Substitutions at the interface between a minibinder and bacterial arsenate reductase

A binder for this site has to satisfy two kinds of surface at once. Part of the site is greasy, built from strand residues with aliphatic and sulfur-containing side chains. Around and between them lie charged groups of both signs, along with loops that expose their backbone. Nonpolar side chains are needed over the first kind of surface, but any charge brought to the second needs a partner of opposite sign. The target is bacterial arsenate reductase, an enzyme that converts arsenate to arsenite. All structures and all binding outcomes described here were computed, and none was measured.

Target sequence: MKMVIFYEKPGCATNTRQKALLRSAGCMILERNLLDHGMNRDELYSYLHDLSVSQWFNPNAPAITQGLIDPHAFSTSQALDALMREPILIRRPLMLIAGQKMCGFDQLKIEALLGQRLDARIDESCSSTSDHCA

Starting binder sequence: DQAAVRALEERAAIRVYAIMEKLTPEQEARLKEVLQRIAKTDPPDPDLVAELDRLLREFEAAQ

This is the structural model for those sequences.
Amino acid sequence: MKMVIFYEKPGCATNTRQKALLRSAGCMILERNLLDHGMNRDELYSYLHDLSVSQWFNPNAPAITQGLIDPHAFSTSQALDALMREPILIRRPLMLIAGQKMCGFDQLKIEALLGQRLDARIDESCSSTSDHCA
Amino acid sequence: DQAAVRALEERAAIRVYAIMEKLTPEQEARLKEVLQRIAKTDPPDPDLVAELDRLLREFEAAQ
Repeated sequence: MKMVIFYEKPGCATNTRQKALLRSAGCMILERNLLDHGMNRDELYSYLHDLSVSQWFNPNAPAITQGLIDPHAFSTSQALDALMREPILIRRPLMLIAGQKMCGFDQLKIEALLGQRLDARIDESCSSTSDHCA
Repeated sequence: DQAAVRALEERAAIRVYAIMEKLTPEQEARLKEVLQRIAKTDPPDPDLVAELDRLLREFEAAQ
């Protein structure tokens, strides 16, 4: 049994498929609502710090797709402020898996941590047919 | 405090990872039952997170 804390957007089809892959690998998933996560700033940073600042952002968030926010224009501090203010901007999922915190569903890294293959590759992006994944 | 409860849950997840391969099938079943109850709520129930902490202390002491 492998415990995973999984911060998601409830109802997101991509997050639902990612959870199904993890469950098929024998994971028990603690589902957490990323849009109301309750983390403080340091806790959020602990999931993100291994990535570049622009990679912290959900490329499908409306403010980004509409050009209102440029993920490449932020300092670390400005990015954390923005992500704390608008959790929809946070790249999903945030996970604690195999004792490791990560941002995004990096299937190769997950397979290495779990010591097994997952059934199928999953793109982190939402399906083009689903706006609720934003 | 919800942030404190989430921090305890995160520390517990790391402890679960560290001990999982050392558990008997009975100990694993007890751990799974508590985790299934914790999984039913968001935010996590602080009493269940405290129960998880006590269970992990018992298992760690038995090592």

The starting binder, the first reference, set two helices against the target. In helix 1, Glu9 packed against target Ile5 and Leu30 and formed a salt bridge with target Arg32, Glu10 paired with target Lys101, and Ala13 and Tyr17 covered Met3, Leu96, Ala98 and Gly99 of the target. In helix 2, Leu35, Ile38 and Ala39 met target Met1, Met3, Met28 and Leu30. The loop that follows, from Thr41 to Pro44, ran beside target Arg32. Each variant below was compared with the reference of the moment, which was replaced only when a variant ranked higher.

The first variant carried Ile14Tyr. Ile14, in helix 1, packed against target Leu96. The substitution is computed to be favorable, and the variant became the reference. Tyr14 kept Leu96 and added target Gly99, while binder Arg6 no longer sat close to the like-charged target Arg32. The larger aromatic surface may have helped in this setting.

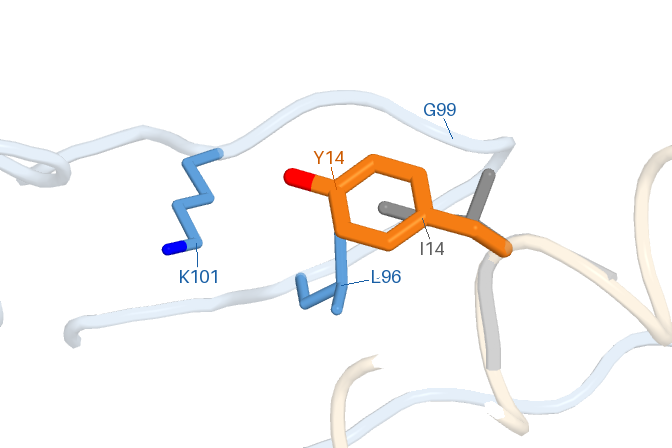
Close-up of Ile14Tyr, with the old side chain in gray, the new one in orange and target residues Leu96, Gly99 and Lys101 in blue. Only one of the repeated predictions is pictured each time, with dashes for its possible hydrogen bonds; the text counts only contacts that most of the models share.

Gln2Met/Tyr14Ile/Asp42Asn came next. Gln2 had no steady target contact, Tyr14 covered Leu96 and Gly99, and Asp42, in the loop after helix 2, lay against target Arg32 with its side chain hydrogen-bonded to the backbone of target Asn33. Predicted binding is greatly reduced, and the reference stood. Met2 still found no partner, Ile14 only grazed Gly99, and Asn42 stayed on Arg32 without the hydrogen bond. Tyr17 also lost Gly99. Contact was thinned in several places, so the loss cannot be assigned to one substitution.

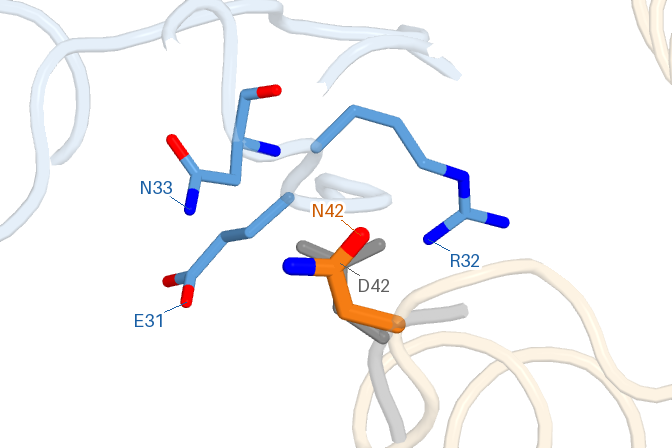
Close-up of Asp42Asn, with target residues Glu31, Arg32 and Asn33.

Glu9Tyr/Met20Trp altered two positions in helix 1. Glu9 combined packing on target Ile5 and Leu30 with a salt bridge to Arg32, and Met20 packed against target Met1 and Lys2. The pair is predicted to be severely damaging, so the reference was kept. Tyr9 rested on Arg32 alone, and Trp20 made only marginal contact with Met1. Losing the negative charge opposite Arg32 is a likely part of the cost, although the contribution of Trp20 was not separated.

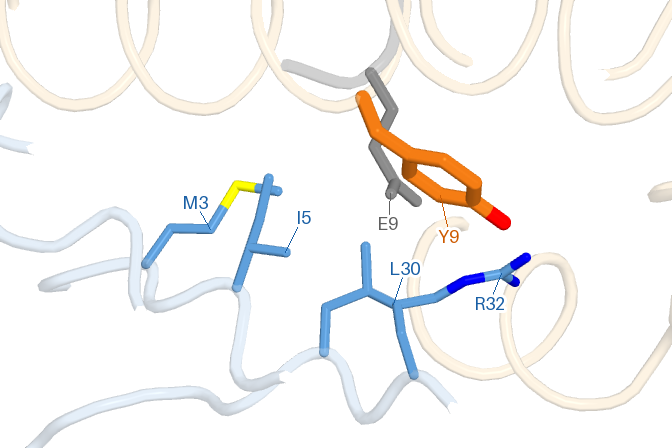
Close-up of Glu9Tyr, with target residues Met3, Ile5, Leu30 and Arg32.

In Glu10Asp/Asp42Glu, both acids kept their charge but changed length. Glu10 packed against target Lys101 and formed a salt bridge with it, while Asp42 held Arg32 and the backbone of Asn33. The variant ranks far lower, and the reference was unchanged. Glu42 kept its contacts and gained a salt bridge with Arg32, but Asp10 lost Lys101 and merely brushed target Ile5, Tyr47 and Leu96. A charge left without its partner beside nonpolar groups is a plausible reason.

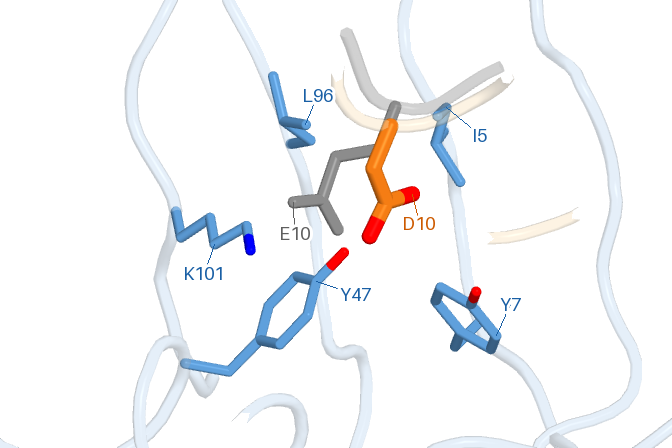
Close-up of Glu10Asp, with target residues Ile5, Tyr7, Tyr47, Leu96 and Lys101.

Asp42Asn was then examined alone, removing the charge of a side chain that packed against Arg32 and hydrogen-bonded to the backbone of Asn33. Predicted affinity falls, and the reference stayed in place. Asn42 made only light contact with target Glu31, Arg32 and Asn33. The old interactions were apparently given up with nothing equivalent in return.

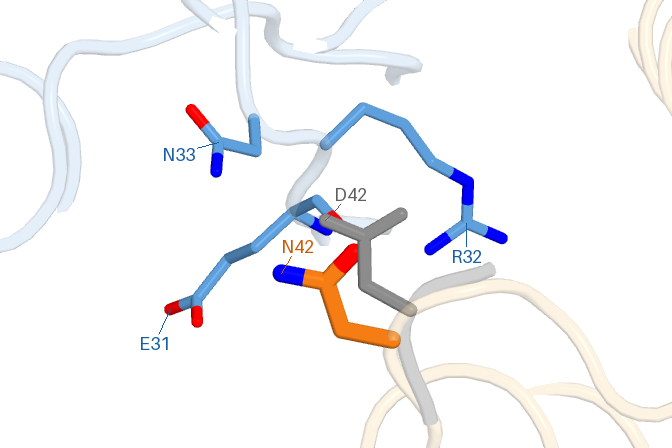
Close-up of Asp42Asn made alone, with target residues Glu31, Arg32 and Asn33.

Ala13Leu/Lys32Gln touched both helices. Ala13 fitted against target Met3 and Leu96, and Lys32, in helix 2, lay along target Met28. The combination is computed to be strongly unfavorable and was not carried forward. Leu13 reached target Met3, Ile5 and Leu30 but lost Leu96, and Gln32 moved to Met1. Contacts made by Glu9, Glu10 and Val16 were lost, and Arg6 again approached Arg32. Extra bulk at position 13 may have displaced its neighbors, but Lys32Gln could also have contributed.

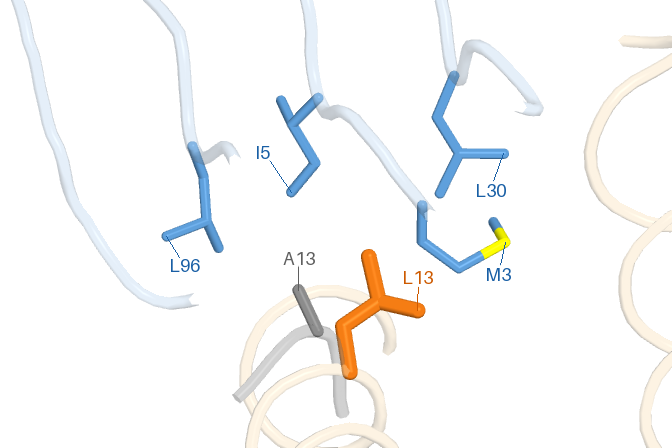
Close-up of Ala13Leu, with target residues Met3, Ile5, Leu30 and Leu96.

Arg6Met/Glu10Ala/Ile38Leu removed two charges from helix 1 and reshaped a nonpolar residue in helix 2. Arg6 packed against target Gly38 and Met39, its side chain hydrogen-bonded to the backbone of Gly38, and it formed a salt bridge with target Glu43. Glu10 paired with Lys101, and Ile38 packed against Leu30. The set is predicted to be advantageous and became the reference. Met6 covered target Tyr7, Gly38 and Met39, Ala10 made only slight contacts, and Leu38 kept Leu30. Gln2 now met Gly38, Ala3 met target Asn40, and Tyr14 met Lys101. Two salt bridges were gone, so nonpolar contact may be worth more here than these charges, though the three substitutions were not separated.

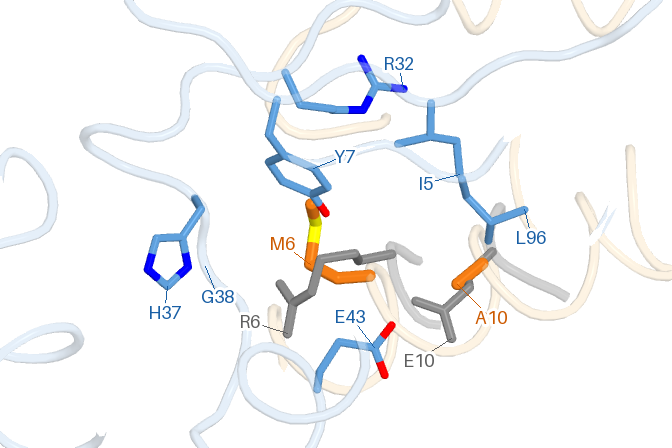
Close-up of Arg6Met and Glu10Ala, with target residues Ile5, Tyr7, Arg32, His37, Gly38, Glu43 and Leu96.

Gln2Met was next tested by itself, near the start of helix 1, where Gln2 now packed against target Gly38. The variant ranks lower, and the reference remained. Met2 only skimmed Gly38. The weaker contact is consistent with the loss, and methionine's greasier side chain found no nonpolar partner to compensate.

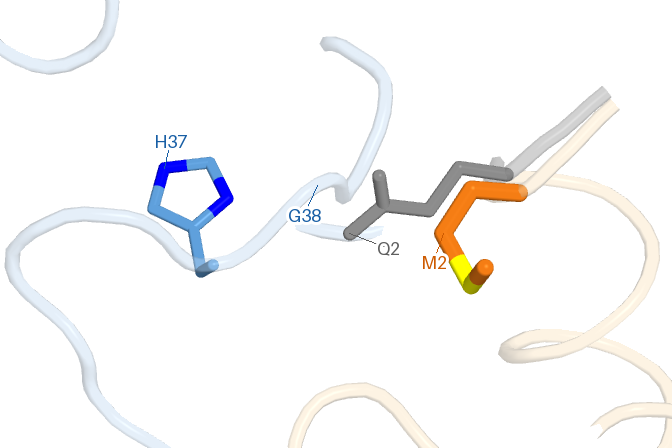
Close-up of Gln2Met, with target residues His37 and Gly38.

Asp42Asn was repeated on the new reference, in which Asp42 again packed against Arg32 and hydrogen-bonded to the backbone of Asn33. Predicted binding is essentially unchanged, and the reference was retained. This time the Asn42 side chain hydrogen-bonded to the backbone of Glu31, and Met6 gained contact with Arg32. These new interactions may have offset the ones lost.

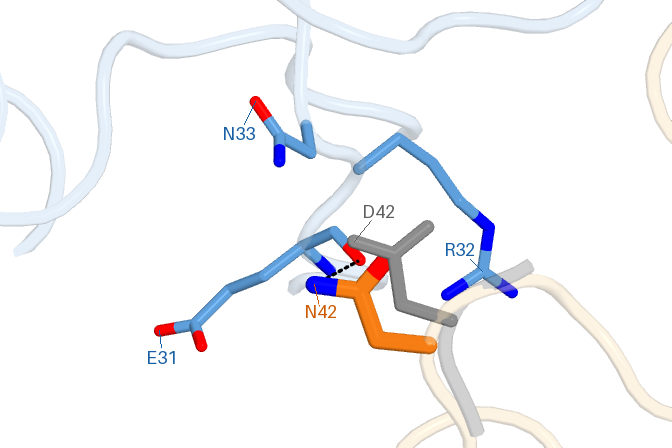
Close-up of Asp42Asn on the newer reference, with target residues Glu31, Arg32 and Asn33.

Ala10Val/Leu35Phe enlarged one nonpolar residue in each helix. Ala10 lightly touched target Ile5, Glu43, Tyr47, Leu96 and Lys101, and Leu35 packed against Met3 and Met28. Predicted affinity falls sharply, and the reference did not change. Val10 still made only light contacts, whereas Phe35 spread over target Met1, Met3, Met28, Ile29 and Leu30. Gln2, Ala3 and Ala39 meanwhile lost Gly38, Asn40 and Leu30. The added bulk may have shifted the helices, gaining contact locally while losing it elsewhere.

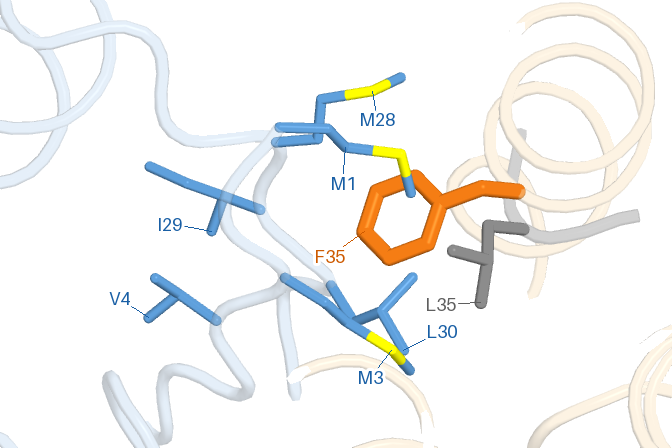
Close-up of Leu35Phe, with target residues Met1, Met3, Val4, Met28, Ile29 and Leu30.

Gln2His/Leu38Phe/Thr41Glu followed. Gln2 packed against Gly38, Leu38 against Leu30, and the backbone of Thr41, in the loop, hydrogen-bonded to Arg32. The trio is computed to be highly unfavorable, leaving the reference as it was. All three new residues kept those contacts, but Glu9 lost its packing on Ile5 and Leu30, and Ala13 lost Met3. The larger Phe38 may have disturbed the packing nearby, but the contacts do not settle which substitution was responsible.

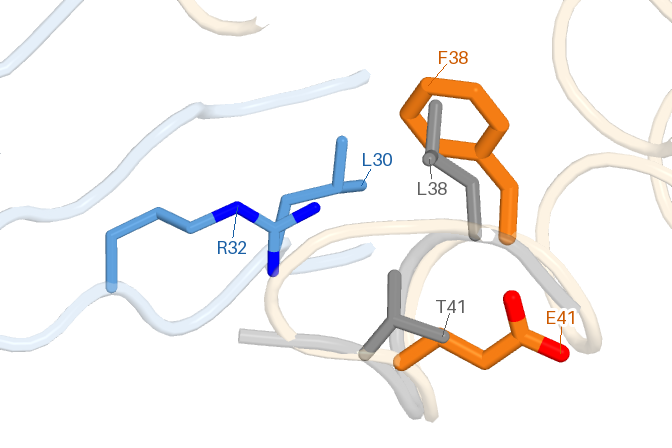
Close-up of Leu38Phe and Thr41Glu, with target residues Leu30 and Arg32.

Ala3Glu/Glu28Met introduced a charge in helix 1 and removed one at the start of helix 2. Ala3 shared a backbone-to-backbone hydrogen bond with Gly38 and packed against Asn40, while Glu28 scarcely reached Met1. Predicted binding is reduced, and the reference held. Glu3 hydrogen-bonded to Asn40, and Met28 packed against Met1, but the backbone link to Gly38 and Gln2's contact with Gly38 both disappeared. Losing that anchor may outweigh the gains.

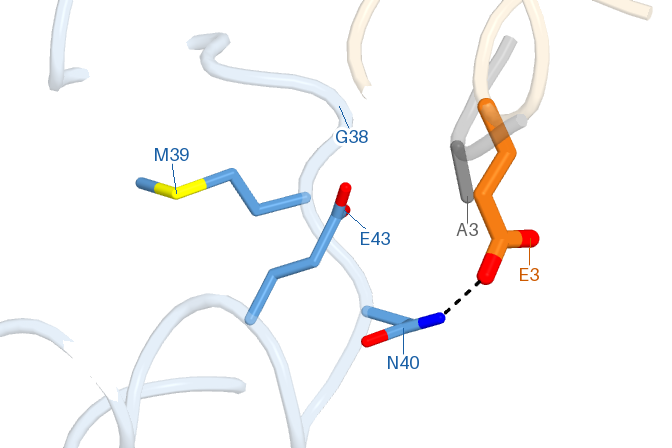
Close-up of Ala3Glu, with target residues Gly38, Met39, Asn40 and Glu43.

Ala3His/Glu9Pro/Asp42Asn changed the Gly38 anchor, the Arg32 salt bridge and the loop residue beside Arg32 and Asn33. The variant is predicted to be severely damaging, and the reference was kept. The modelled complex was too uncertain for any new contacts to be read from it. Proline within a helix usually disrupts it, which is a likely contributor, though not one isolated here.

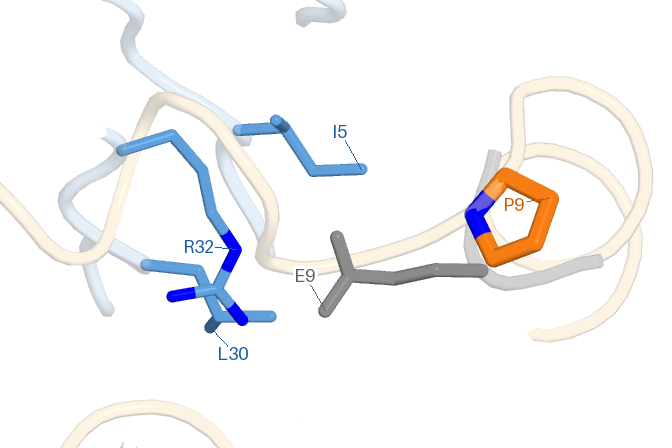
Close-up of Glu9Pro, with the variant laid onto the earlier design's pose and target residues Ile5, Leu30 and Arg32.

Tyr17Lys/Leu35Phe replaced an aromatic residue that packed against target Ala98 and Gly99, and a leucine on Met3 and Met28. The variant ranks far lower and was set aside. Lys17 kept only Ala98. Phe35 added Ile29 and Leu30, but Gln2, Ala3 and Tyr14 lost Gly38, Asn40 and Lys101. A flexible, charged lysine is a poor substitute for a flat aromatic ring, which may explain part of the drop.

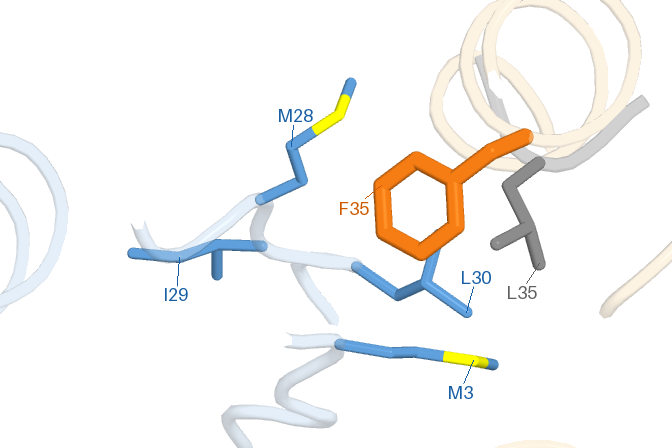
Close-up of Leu35Phe in the variant with Tyr17Lys, with target residues Met3, Met28, Ile29 and Leu30.

Glu9Leu/Tyr17Trp/Glu28Leu made two acids nonpolar and enlarged an aromatic residue. Glu9 held Ile5, Leu30 and Arg32, Tyr17 covered Ala98 and Gly99, and Glu28 lightly touched Met1. Predicted affinity falls steeply, and the reference stood. Leu9 kept its nonpolar contacts but not the salt bridge, Trp17 kept both of its contacts, and Leu28 still only grazed Met1. The missing charge opposite Arg32 is the clearest difference, although the substitutions were not tested apart.

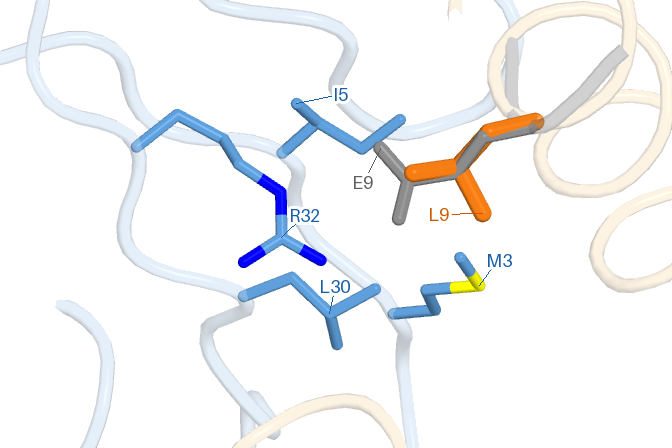
Close-up of Glu9Leu, with target residues Met3, Ile5, Leu30 and Arg32.

Ala7Gln/Pro44Met paired a helix 1 position that lightly touched Glu43 with a loop proline packed against Arg32. The pair is computed to be strongly unfavorable, and the reference was not replaced. Gln7 packed against Glu43 and hydrogen-bonded to it, and Met44 stayed on Arg32, yet Gln2, Ala3 and Asp42 lost their packing on Gly38, Asn40 and Arg32. The longer Gln7 may have disturbed the start of the helix.

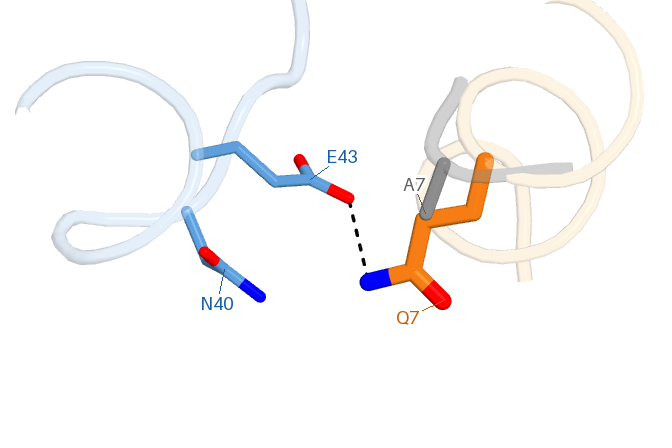
Close-up of Ala7Gln, with target residues Asn40 and Glu43.

Tyr14Ile/Asp42Asn was made on a reference in which Tyr14 packed against Leu96, Gly99 and Lys101, and Asp42 against Arg32 with its hydrogen bond to the backbone of Asn33. Predicted binding is improved, and this variant became the reference. Ile14 kept Leu96 and Gly99, Asn42 hydrogen-bonded to the backbone of Glu31, and Ala39 gained Met28, while Glu9 lost Leu30. Asp42Asn alone had made little difference on this same reference, so Tyr14Ile, or the pairing, probably matters. The contacts do not clearly show why isoleucine now does better.

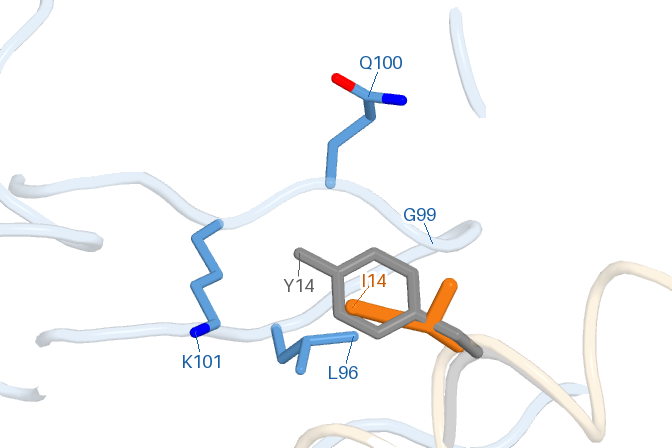
Close-up of Tyr14Ile, with target residues Leu96, Gly99, Gln100 and Lys101.

Met6Leu exchanged one nonpolar side chain for another, at a position packed against target Tyr7, Arg32 and Gly38. The substitution is predicted to be tolerated, with no real change, and the reference was kept. Leu6 packed against Gly38 and Met39, while Ala3 lost its backbone hydrogen bond with Gly38. Similar size and nonpolar character probably account for the near equivalence.

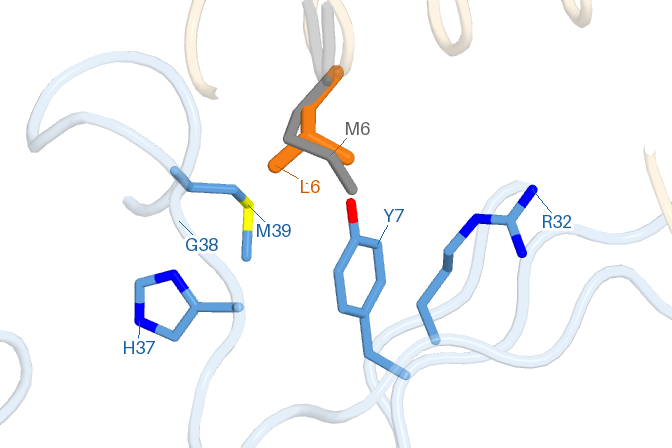
Close-up of Met6Leu, with target residues Tyr7, Arg32, His37, Gly38 and Met39.

Gln2Asn/Ala13Ser/Tyr17Lys changed three helix 1 positions: Gln2 on Gly38, Ala13 on Met3, Ile5 and Leu96, and Tyr17 on Ala98 and Gly99. Predicted binding is greatly reduced, and the reference was unchanged. Asn2 only grazed Gly38, Ser13 lost Ile5, and Lys17 lost Gly99. Met6 and Ala39 also lost Tyr7 and Met28. More polar side chains on largely nonpolar ground may explain the result, without showing which one cost most.

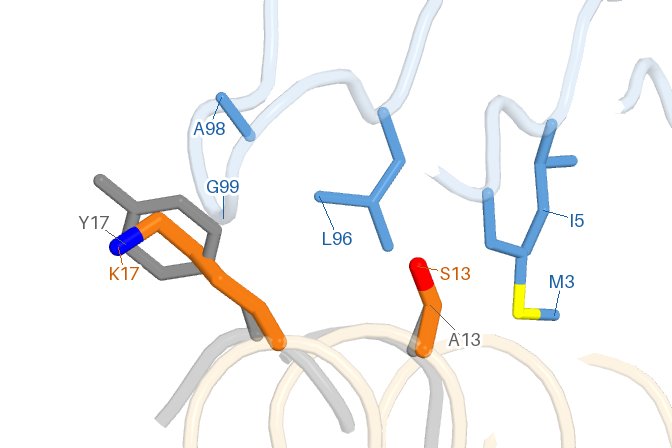
Close-up of Ala13Ser and Tyr17Lys, with target residues Met3, Ile5, Leu96, Ala98 and Gly99.

The best design overall was therefore the Tyr14Ile/Asp42Asn variant, which is predicted to bind far better than the starting binder. It differs from that binder by Arg6Met, Glu10Ala, Ile38Leu and Asp42Asn, with position 14 back to its original isoleucine.

Best binder sequence: DQAAVMALEARAAIRVYAIMEKLTPEQEARLKEVLQRLAKTNPPDPDLVAELDRLLREFEAAQ

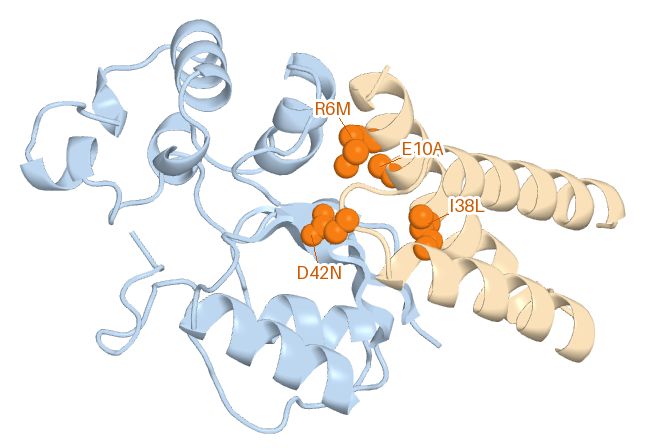
The whole complex, with the target in pale blue, the binder in pale orange and the side chains that differ from the start as orange spheres.

Taken together, the predictions favor a binder whose helix 1 is mostly nonpolar but keeps one well-placed acid. Position 9 calls for glutamate, which can pack against Ile5 and pair with Arg32; every replacement there sat in a much weaker variant, though never alone. Position 6 suits methionine or leucine near Tyr7 and Gly38. Position 10 did well as alanine in a successful combination, whereas aspartate and valine appeared only in losing ones. Positions 3 and 13 appear to favor small alanine, and position 17 tyrosine against Ala98 and Gly99, while position 2 favors glutamine over methionine. Position 14 depends on its surroundings, since tyrosine helped early and isoleucine was part of the later gain. In helix 2, leucine at 35 and 38 suits the patch of Met3, Met28 and Leu30, and phenylalanine at either came only with large losses. Position 42 accepts asparagine when it can hydrogen-bond to the backbone of Glu31. What to avoid, on this evidence, is an acid without a partner, lysine over the Ala98 and Gly99 loop, proline within helix 1, and bulk that gains contact in one place while loosening the rest.